# Nanobody design against ribonuclease VapC

The target is ribonuclease VapC from Aureimonas.

Target sequence: MIVLDTNIVSETMTRRPNPLVVDFLRQSEREVFAITTLTLFELRLGIEILPQSAERSRLWILFEGYEAGALGSPLPLDPESAGLAAVFRAERRRKGRPTSVPDSLIAGIALRHGAALATRNIRDFEDSGLALIDPWQAVP

Starting nanobody, numbered sequentially along the chain: QVQLQESGGGLVQAGGSLRLSCAASGNVTSSTIMGWYRQAPGKEREFVAGIADDTTEYADSVKGRFTISRDNAKNTVYLQMNSLKPEDTAVYYCAARKQRGVRRYWGQGTQVTVSS

Backbone model:
């Protein structure tokens, strides 16, 4: 299982997604991809704050696809995930390299499921114990 | 509360056409996000087409063959399916969500079977 961070999902929602990200996600027959309820929060927040436009409506339609289970049911923040996120965030804070609340929660969910995390921001998840994948870095 | 009822499914030969309808009742407006999804046996439910306001989006697998439209006077959303292929065989579901709502409403689905 590979948990996608918000930046990967938002890249798929652009009009011209990066081909490396598209090719990474096409491996769905070989890999199980998942998104989290934290990604749903971040995407919906970003849409809700936009002024009314055709682009806002387009993003709504695409977001509904993900919430409706385009990559299966989104993984929730449960008590175990919350605990793992708190441990990770506390360690990052002690090292003077704090990770944001949403990213800490996504990391906790990925740890709860024994999943890898796909992210562009590898540095934000260092020392998490997660296997990290950057889809923007070409993988042969 | 929103209630959705799909209709228009059936058996059709490859290359044929069908038109699905989704009649919505309850508190539905033109800003309600509505869409069509499909699920083939043993597969995950997948996005087909969606409409919000005057904006439409399509899955890549159906672009150029399927058209979503809405009749606001009838509170009905349509999916015109042309050039049907055997891989379009699935149960087709209508879904709706109000922009400020969190609850998604589903129809019971309508079977589309495309024979070769």
């Amino acid at each position: 299982m590979i948990v996608l961070d918000t930046n990967i999902v938002s890249e798929t929602m652009t009009r011209r997604p990066n081909p490396l990200v598209v090719d990474f996600l096409r491996q769905s027959e070989r890999e199980v991809f998942a998104i989290t309820t934290l990604t749903l929060f971040e995407l919906r927040l970003g849409i809700e704050i936009l002024p009314q436009s055709a682009e806002r409506s387009r993003l709504w339609i695409l977001f509904e696809g993900y919430e409706a289970g385009a990559l299966g049911s989104p993984l929730p923040l449960d008590p175990e995930s919350a605990g793992l996120a708190a441990v990770f965030r506390a360690e990052r804070r002690r090292k003077g390299r704090p990770t944001s609340v949403p990213d800490s929660l996504i990391a906790g969910i990925a740890l709860r499921h024994g999943a890898a995390l796909a992210t562009r921001n590898i540095r934000d998840f260092e020392d998490s114990g997660l296997a990290l994948i950057d889809p923007w870095q070409a993988v042969p | 509360q929103v209630q959705l009822q799909e209709s228009g499914g059936g058996l059709v030969q490859a290359g044929g056409s069908l038109r699905l309808s989704c009649a919505a009742s309850g508190n539905v407006t033109s800003s309600t996000i509505m869409g069509w999804y499909r699920q083939a046996p043993g597969k995950e439910r997948e996005f087909v087409a969606g409409i919000a306001d005057d904006t439409t989006e399509y899955a890549d697998s159906v672009k150029g063959r399927f058209t979503i439209s809405r009749d606001n006077a009838k509170n009905t959303v349509y999916l015109q399916m042309n050039s049907l292929k055997p891989e379009d065989t699935a149960v087709y579901y209508c879904a709706a969500r109000k922009q400020r709502g969190v609850r998604r409403y589903w129809g019971q689905g309508t079977q589309v079977t495309v024979s070769s």

All structures and outcomes here are computed predictions, and none has been checked by experiment.

Trial 1. Valine in place of Ala52 (CDR2) and glutamate in place of Gly101 (CDR3) make a design that ranks better than the start and becomes the template. Alanine touches only the target's Ile61, whereas valine also reaches its Ser57, plausibly filling space against that helix. Position 101 keeps its backbone hydrogen bond to target Arg44, and binder Gln99 gains one to target Trp60. Either mutation could be responsible.

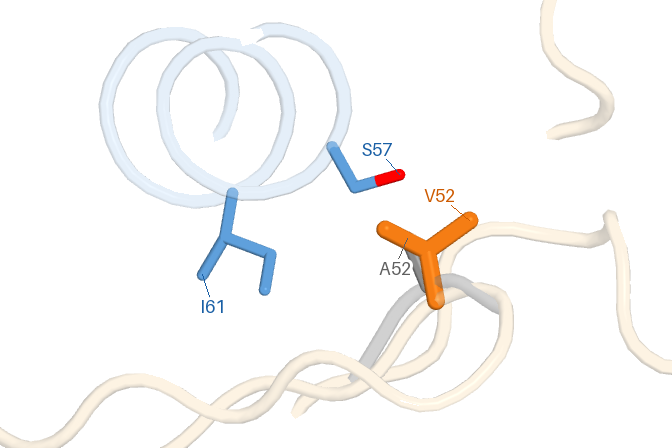
Valine in place of Ala52 beside target Ser57 and Ile61, with the old side chain gray, the new one orange and target residues blue. The close-ups each come from a single predicted structure, whose polar contacts are dashed; the text goes by what most predictions agree on, which may be fewer bonds.

Trial 2. With tryptophan in place of Gly50 (CDR2) and methionine in place of Gln99, the design ranks far worse. Glycine only grazes target Ile61, while tryptophan presses against target Glu64. Methionine lies against the target's Ile47, Glu48, Arg56 and Trp60 but gives up glutamine's hydrogen bonds to Arg44, Arg56 and Trp60. The nanobody shifts, perhaps to accommodate the large ring.

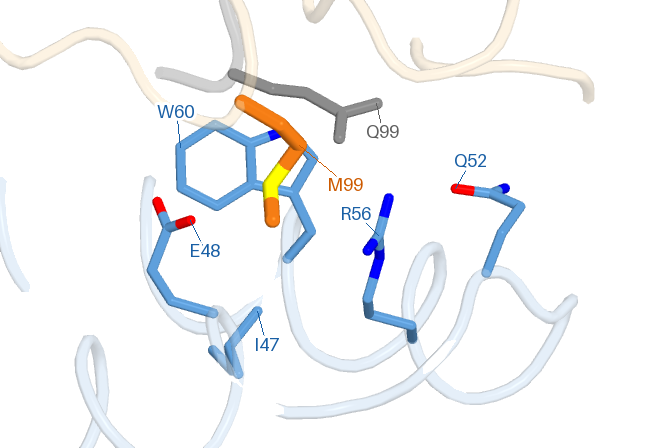
Methionine in place of Gln99, with target Ile47, Glu48, Arg56 and Trp60.

Trial 3. Serine in place of Asp53 (CDR2), with leucine in place of Gln99, is predicted to bind more weakly. Aspartate hydrogen-bonds to target Gln52 and Ser57, whereas serine finds no lasting partner. Leucine still rests on target Trp60 but has no polar tip to replace glutamine's bonds, a likely part of the cost.

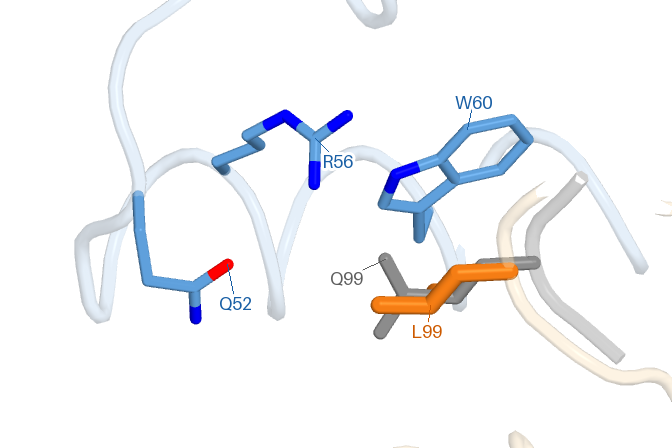
Leucine in place of Gln99, with target Gln52, Arg56 and Trp60.

Trial 4. Threonine in place of Ile33 (CDR1) and methionine in place of Thr55 (CDR2) rank worse. Threonine keeps isoleucine's contacts with target Trp60 and Glu64 and adds a hydrogen bond to Trp60. Methionine extends beyond target Ser57 and Arg58 to Ala54. These gains may be outweighed in CDR3, where Gln99 loses its bonds to target Arg44 and Arg56.

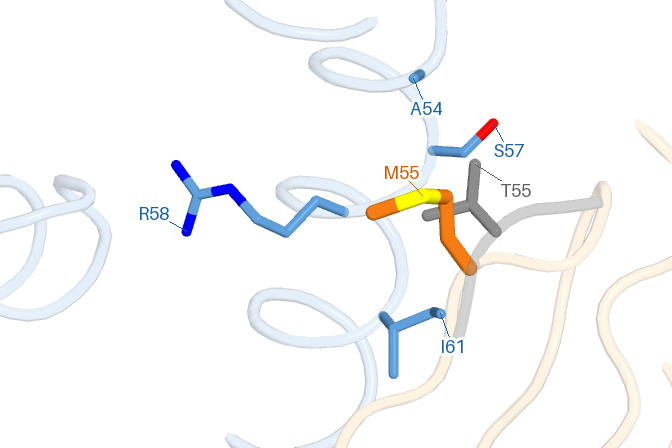
Methionine in place of Thr55, with target Ala54, Ser57, Arg58 and Ile61.

Trial 5. Phenylalanine in place of Gly50, together with lysine in place of Arg97 (CDR3), ranks far worse. The nanobody has no reliable placement, so new contacts cannot be read. In the template, Arg97 lies against target Trp60 and forms a salt bridge with target Glu64. Lysine preserves that charge, which makes a second ring at position 50 the stronger suspect.

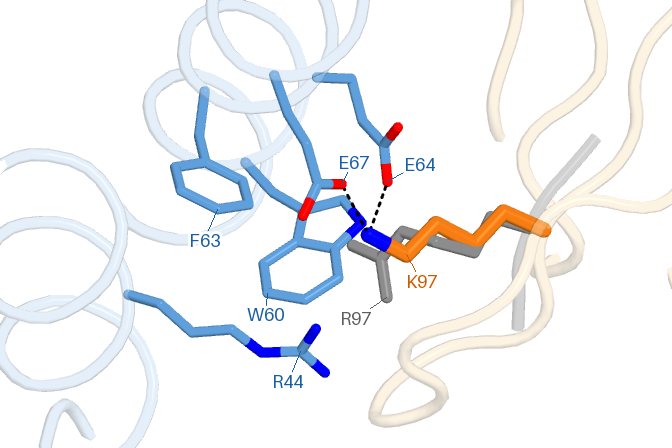
Lysine in place of Arg97, with target Arg44, Trp60, Glu64 and Glu67.

Trial 6. Predicted binding is weaker with isoleucine in place of Val52 and leucine in place of Thr56 (CDR2). Isoleucine adds target Trp60 to valine's contacts, while position 56 stays marginal to target Ile61. Binder Asp53 loses its hydrogen bond to target Ser57, and Gln99 those to target Arg44 and Trp60, so the extra bulk may unsettle nearby polar contacts.

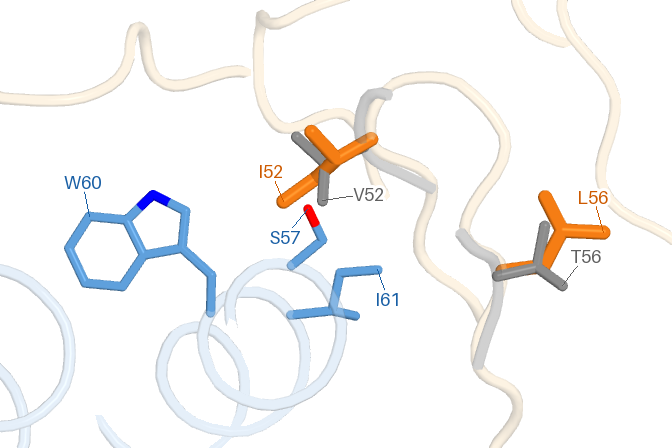
Isoleucine in place of Val52 and leucine in place of Thr56, with target Ser57, Trp60 and Ile61.

Trial 7. The design with lysine in place of Arg97 and isoleucine in place of Glu101 ranks worse. Lysine forms salt bridges with both Glu64 and Glu67 of the target but leaves Trp60, which arginine's flat guanidinium group may suit better. Isoleucine loses the backbone hydrogen bond to target Arg44 and removes a negative charge near it.

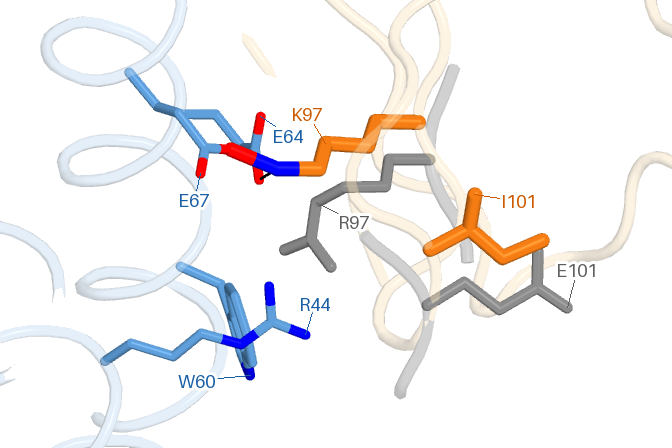
Lysine in place of Arg97 and isoleucine in place of Glu101, with target Arg44, Trp60, Glu64 and Glu67.

Trial 8. Alanine in place of Val52 and leucine in place of Arg104 (CDR3) are predicted to weaken binding. Returning to alanine gives up the contact with target Ser57. Leucine keeps arginine's contact with target Ala68 but cannot form its salt bridges to Glu64 and Glu67, probably a poor trade on this acidic stretch of helix.

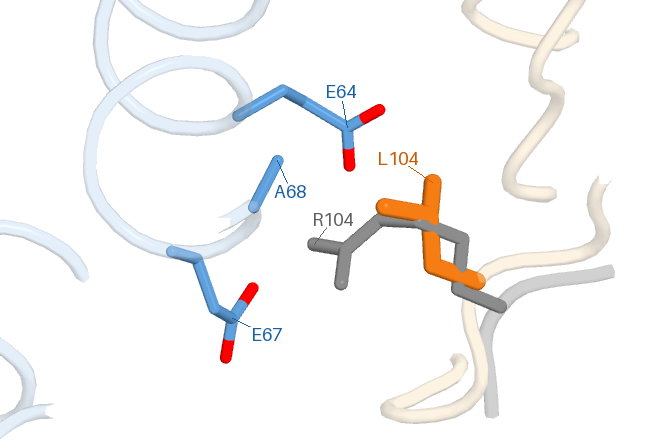
Leucine in place of Arg104, with target Glu64, Glu67 and Ala68.

Trial 9. Tyrosine in place of Arg97 and isoleucine in place of Arg104 rank far worse. No dependable binding mode emerges. Both positive charges facing the target's Glu64 and Glu67 are gone, which suggests that the arginines together help anchor the nanobody.

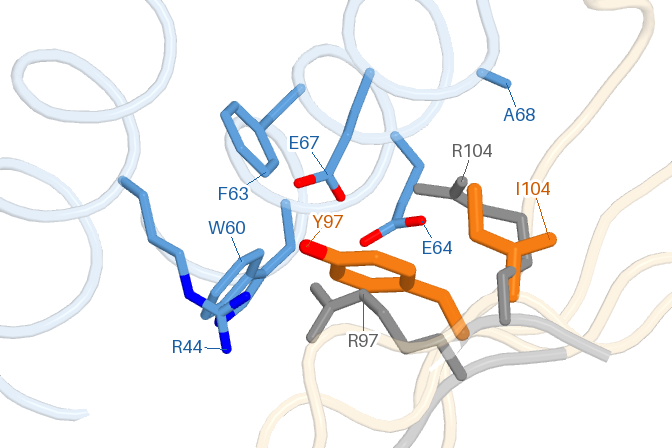
Tyrosine in place of Arg97 and isoleucine in place of Arg104, overlaid on the template's pose, with target Trp60, Glu64, Glu67 and Ala68.

Trial 10. With histidine in place of Thr55 and aspartate in place of Glu57 (CDR2), the design ranks worse. Histidine keeps threonine's contacts and adds a hydrogen bond to the backbone of target Ala54. The shorter aspartate touches target Ile61 but no longer reaches Arg58. Binder Arg97 also stops packing against target Trp60 and Glu64, and new framework hydrogen bonds apparently do not compensate.

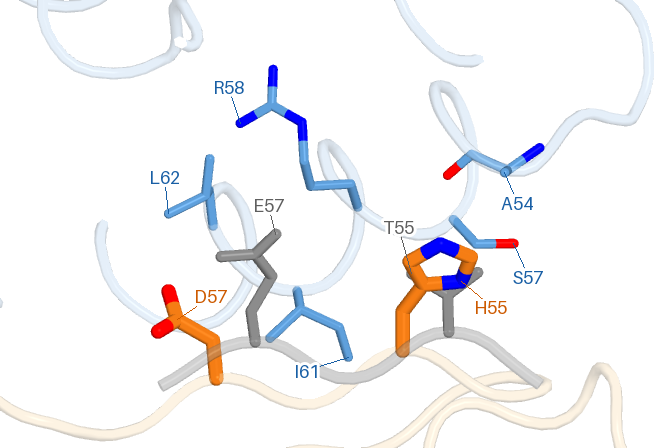
Histidine in place of Thr55 and aspartate in place of Glu57, with target Ala54, Ser57, Arg58 and Ile61.

Trial 11. Serine in place of Glu57, paired with glutamine in place of Arg97, ranks far worse. The placement is too uncertain to interpret. Serine is probably too short to span target Arg58 and Ile61 as glutamate does, and neutral glutamine cannot make a salt bridge with target Glu64.

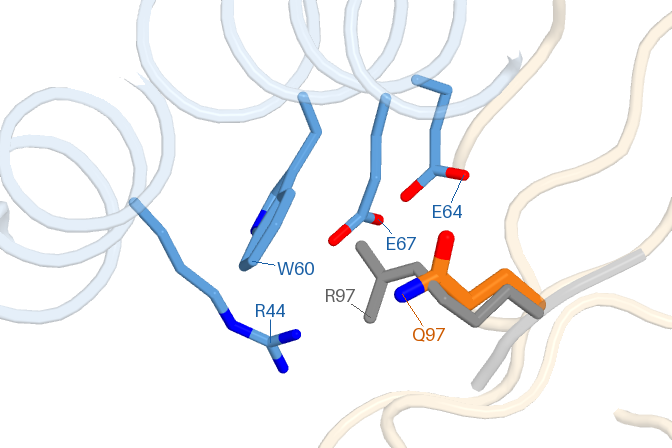
Glutamine in place of Arg97, overlaid on the template's pose, with target Arg44, Trp60, Glu64 and Glu67.

Trial 12. Threonine in place of Ile33 and tyrosine in place of Gly50 are predicted to bind far more weakly. No trustworthy complex forms. Threonine at 33 still allowed one in trial 4, so suspicion falls mainly on the tyrosine, which may not fit where glycine sits near target Ile61.

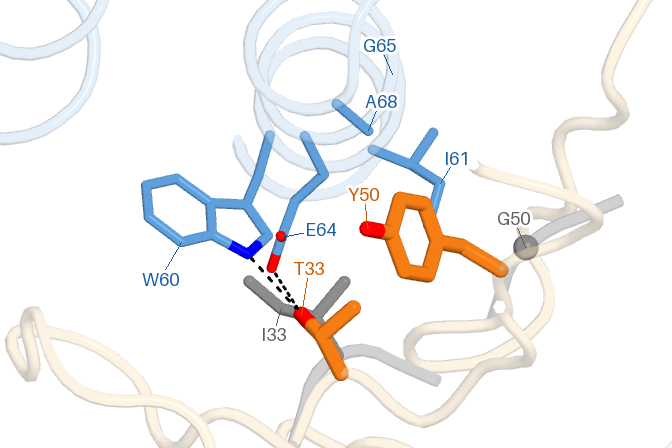
Threonine in place of Ile33 and tyrosine in place of Gly50, with target Trp60, Ile61 and Glu64.

Trial 13. The design with methionine in place of Ile51 (CDR2) and glutamate in place of Arg104 ranks far worse. Position 51 only brushes target Ile61, before and after. At 104, salt bridges to the target's Glu64 and Glu67 give way to a negative charge beside both, making repulsion the likely explanation.

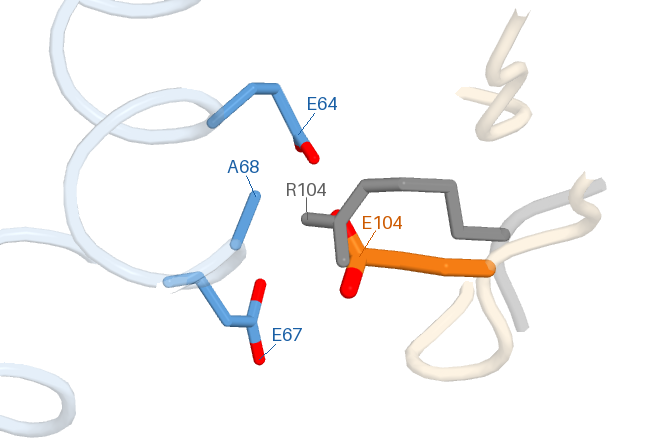
Glutamate in place of Arg104, with target Glu64, Glu67 and Ala68.

Trial 14. Tryptophan in place of Glu57 and lysine in place of Arg97 rank far worse. Tryptophan lies against target Ile61 and Leu62 but abandons Arg58, and binder Phe47 loses its hold on Ile61. Lysine behaves as in trial 7, so the larger drop may come from putting a bulky, neutral ring at 57.

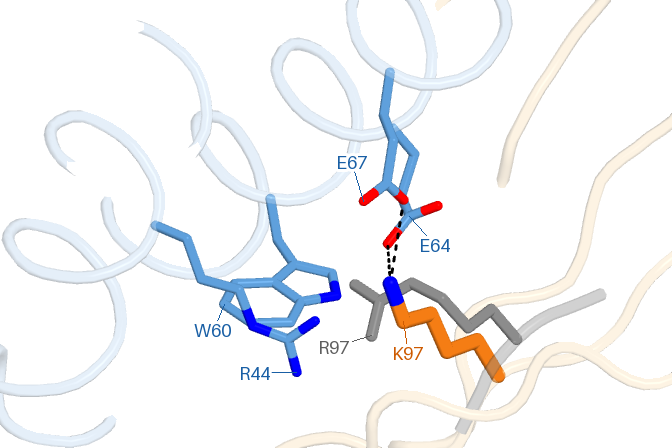
Lysine in place of Arg97, with target Arg44, Trp60, Glu64 and Glu67.

Trial 15. Predicted binding is far weaker with serine in place of Gly50 and glutamine in place of Glu57. The nanobody finds no convincing position, although both mutations are modest. Position 50 may tolerate no side chain at all, or the negative charge near target Arg58 may matter, and this pair cannot separate the two.

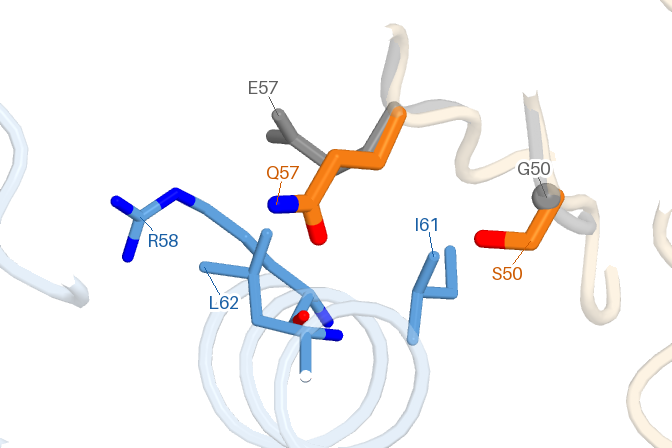
Serine in place of Gly50 and glutamine in place of Glu57, overlaid on the template's pose, with target Arg58, Ile61 and Leu62.

Trial 16. Tyrosine in place of Gly50, with valine in place of Ile51, ranks far worse. The placement is again unreliable. Both original residues hardly reach target Ile61, but valine is a conservative change, so the result points once more to a need for glycine at 50.

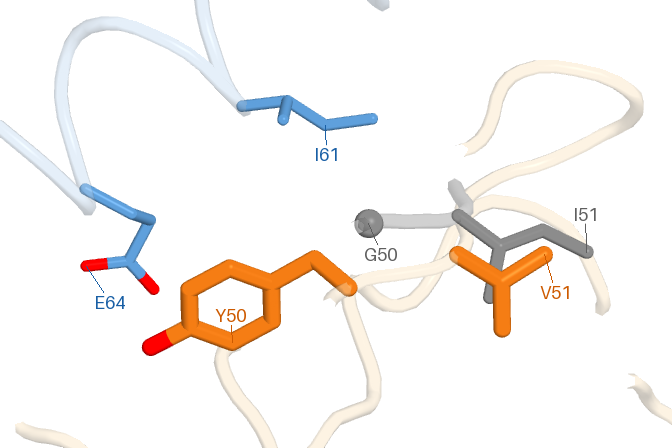
Tyrosine in place of Gly50 and valine in place of Ile51, with target Ile61 and Glu64.

Trial 17. Tyrosine in place of Val52 and glutamine in place of Glu101 rank worse. Like isoleucine earlier, tyrosine reaches target Trp60 while binder Asp53 loses its bond to target Ser57, again suggesting crowding. Glutamine lacks the backbone bond to target Arg44, and Gln99 loses its bonds to target Arg56 and Trp60.

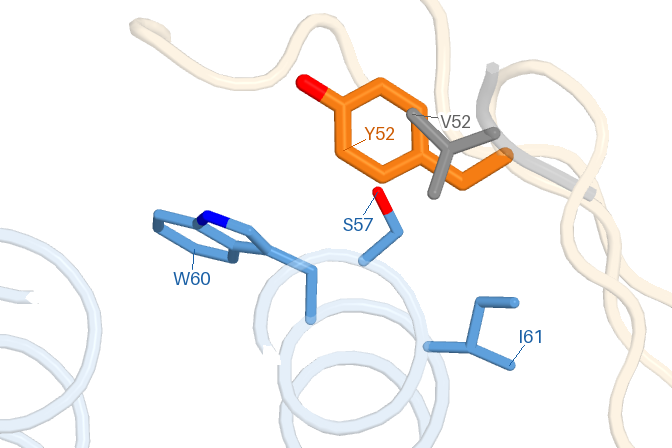
Tyrosine in place of Val52, with target Ser57, Trp60 and Ile61.

Trial 18. With tyrosine in place of Asp53 and histidine in place of Arg100 (CDR3), the design ranks better and becomes the template. Tyrosine trades aspartate's hydrogen bonds for packing against target Gln52. Arginine only grazes target Arg44, whereas histidine hydrogen-bonds to target Glu48 and may ease repulsion between positive charges. Binder Tyr37 gains a bond to target Glu64, though Arg97 loses its packing on target Trp60 and Glu64. Neither mutation can be credited alone.

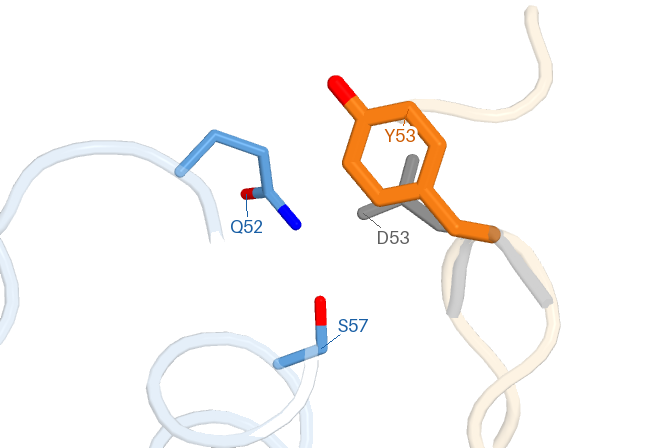
Tyrosine in place of Asp53, with target Gln52 and Ser57.

The best design is that of trial 18, carrying Val52, Tyr53, His100 and Glu101. It ranks far better than the start, and its interface is predicted with confidence.

Final sequence: QVQLQESGGGLVQAGGSLRLSCAASGNVTSSTIMGWYRQAPGKEREFVAGIVYDTTEYADSVKGRFTISRDNAKNTVYLQMNSLKPEDTAVYYCAARKQHEVRRYWGQGTQVTVSS

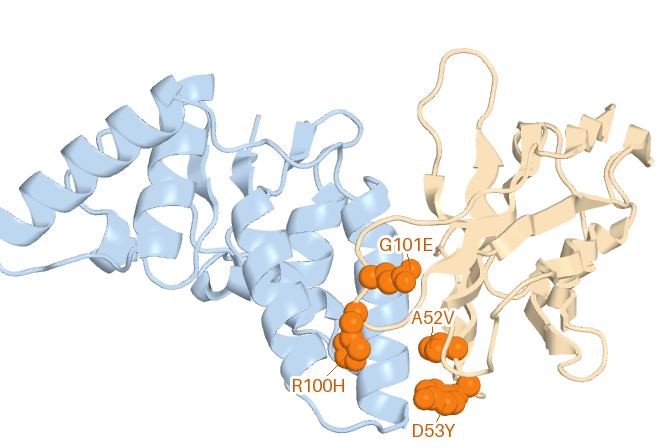
The whole final complex, with the target pale blue, the binder pale orange and side chains that differ from the start as orange spheres.

The predictions favor a binder that covers the target's Trp60 and Ile61 with hydrophobic side chains, here Ile33, Phe47 and a compact Val52, and meets the target's Glu64 and Glu67 with arginines at 97 and 104. They also favor Thr55 and a long, acidic Glu57 beside target Arg58, and an aromatic residue at 53 against target Gln52. CDR3 does best with polar residues: Gln99 bonding to target Arg56, His100 to Glu48, and Glu101, through its backbone, to Arg44.

Because the mutations come in pairs, these preferences are inferences. The predictions argue most consistently against any side chain at position 50, and also against more bulk than valine at 52, hydrophobic replacements at 99, and removing or reversing the positive charges at 97 and 104.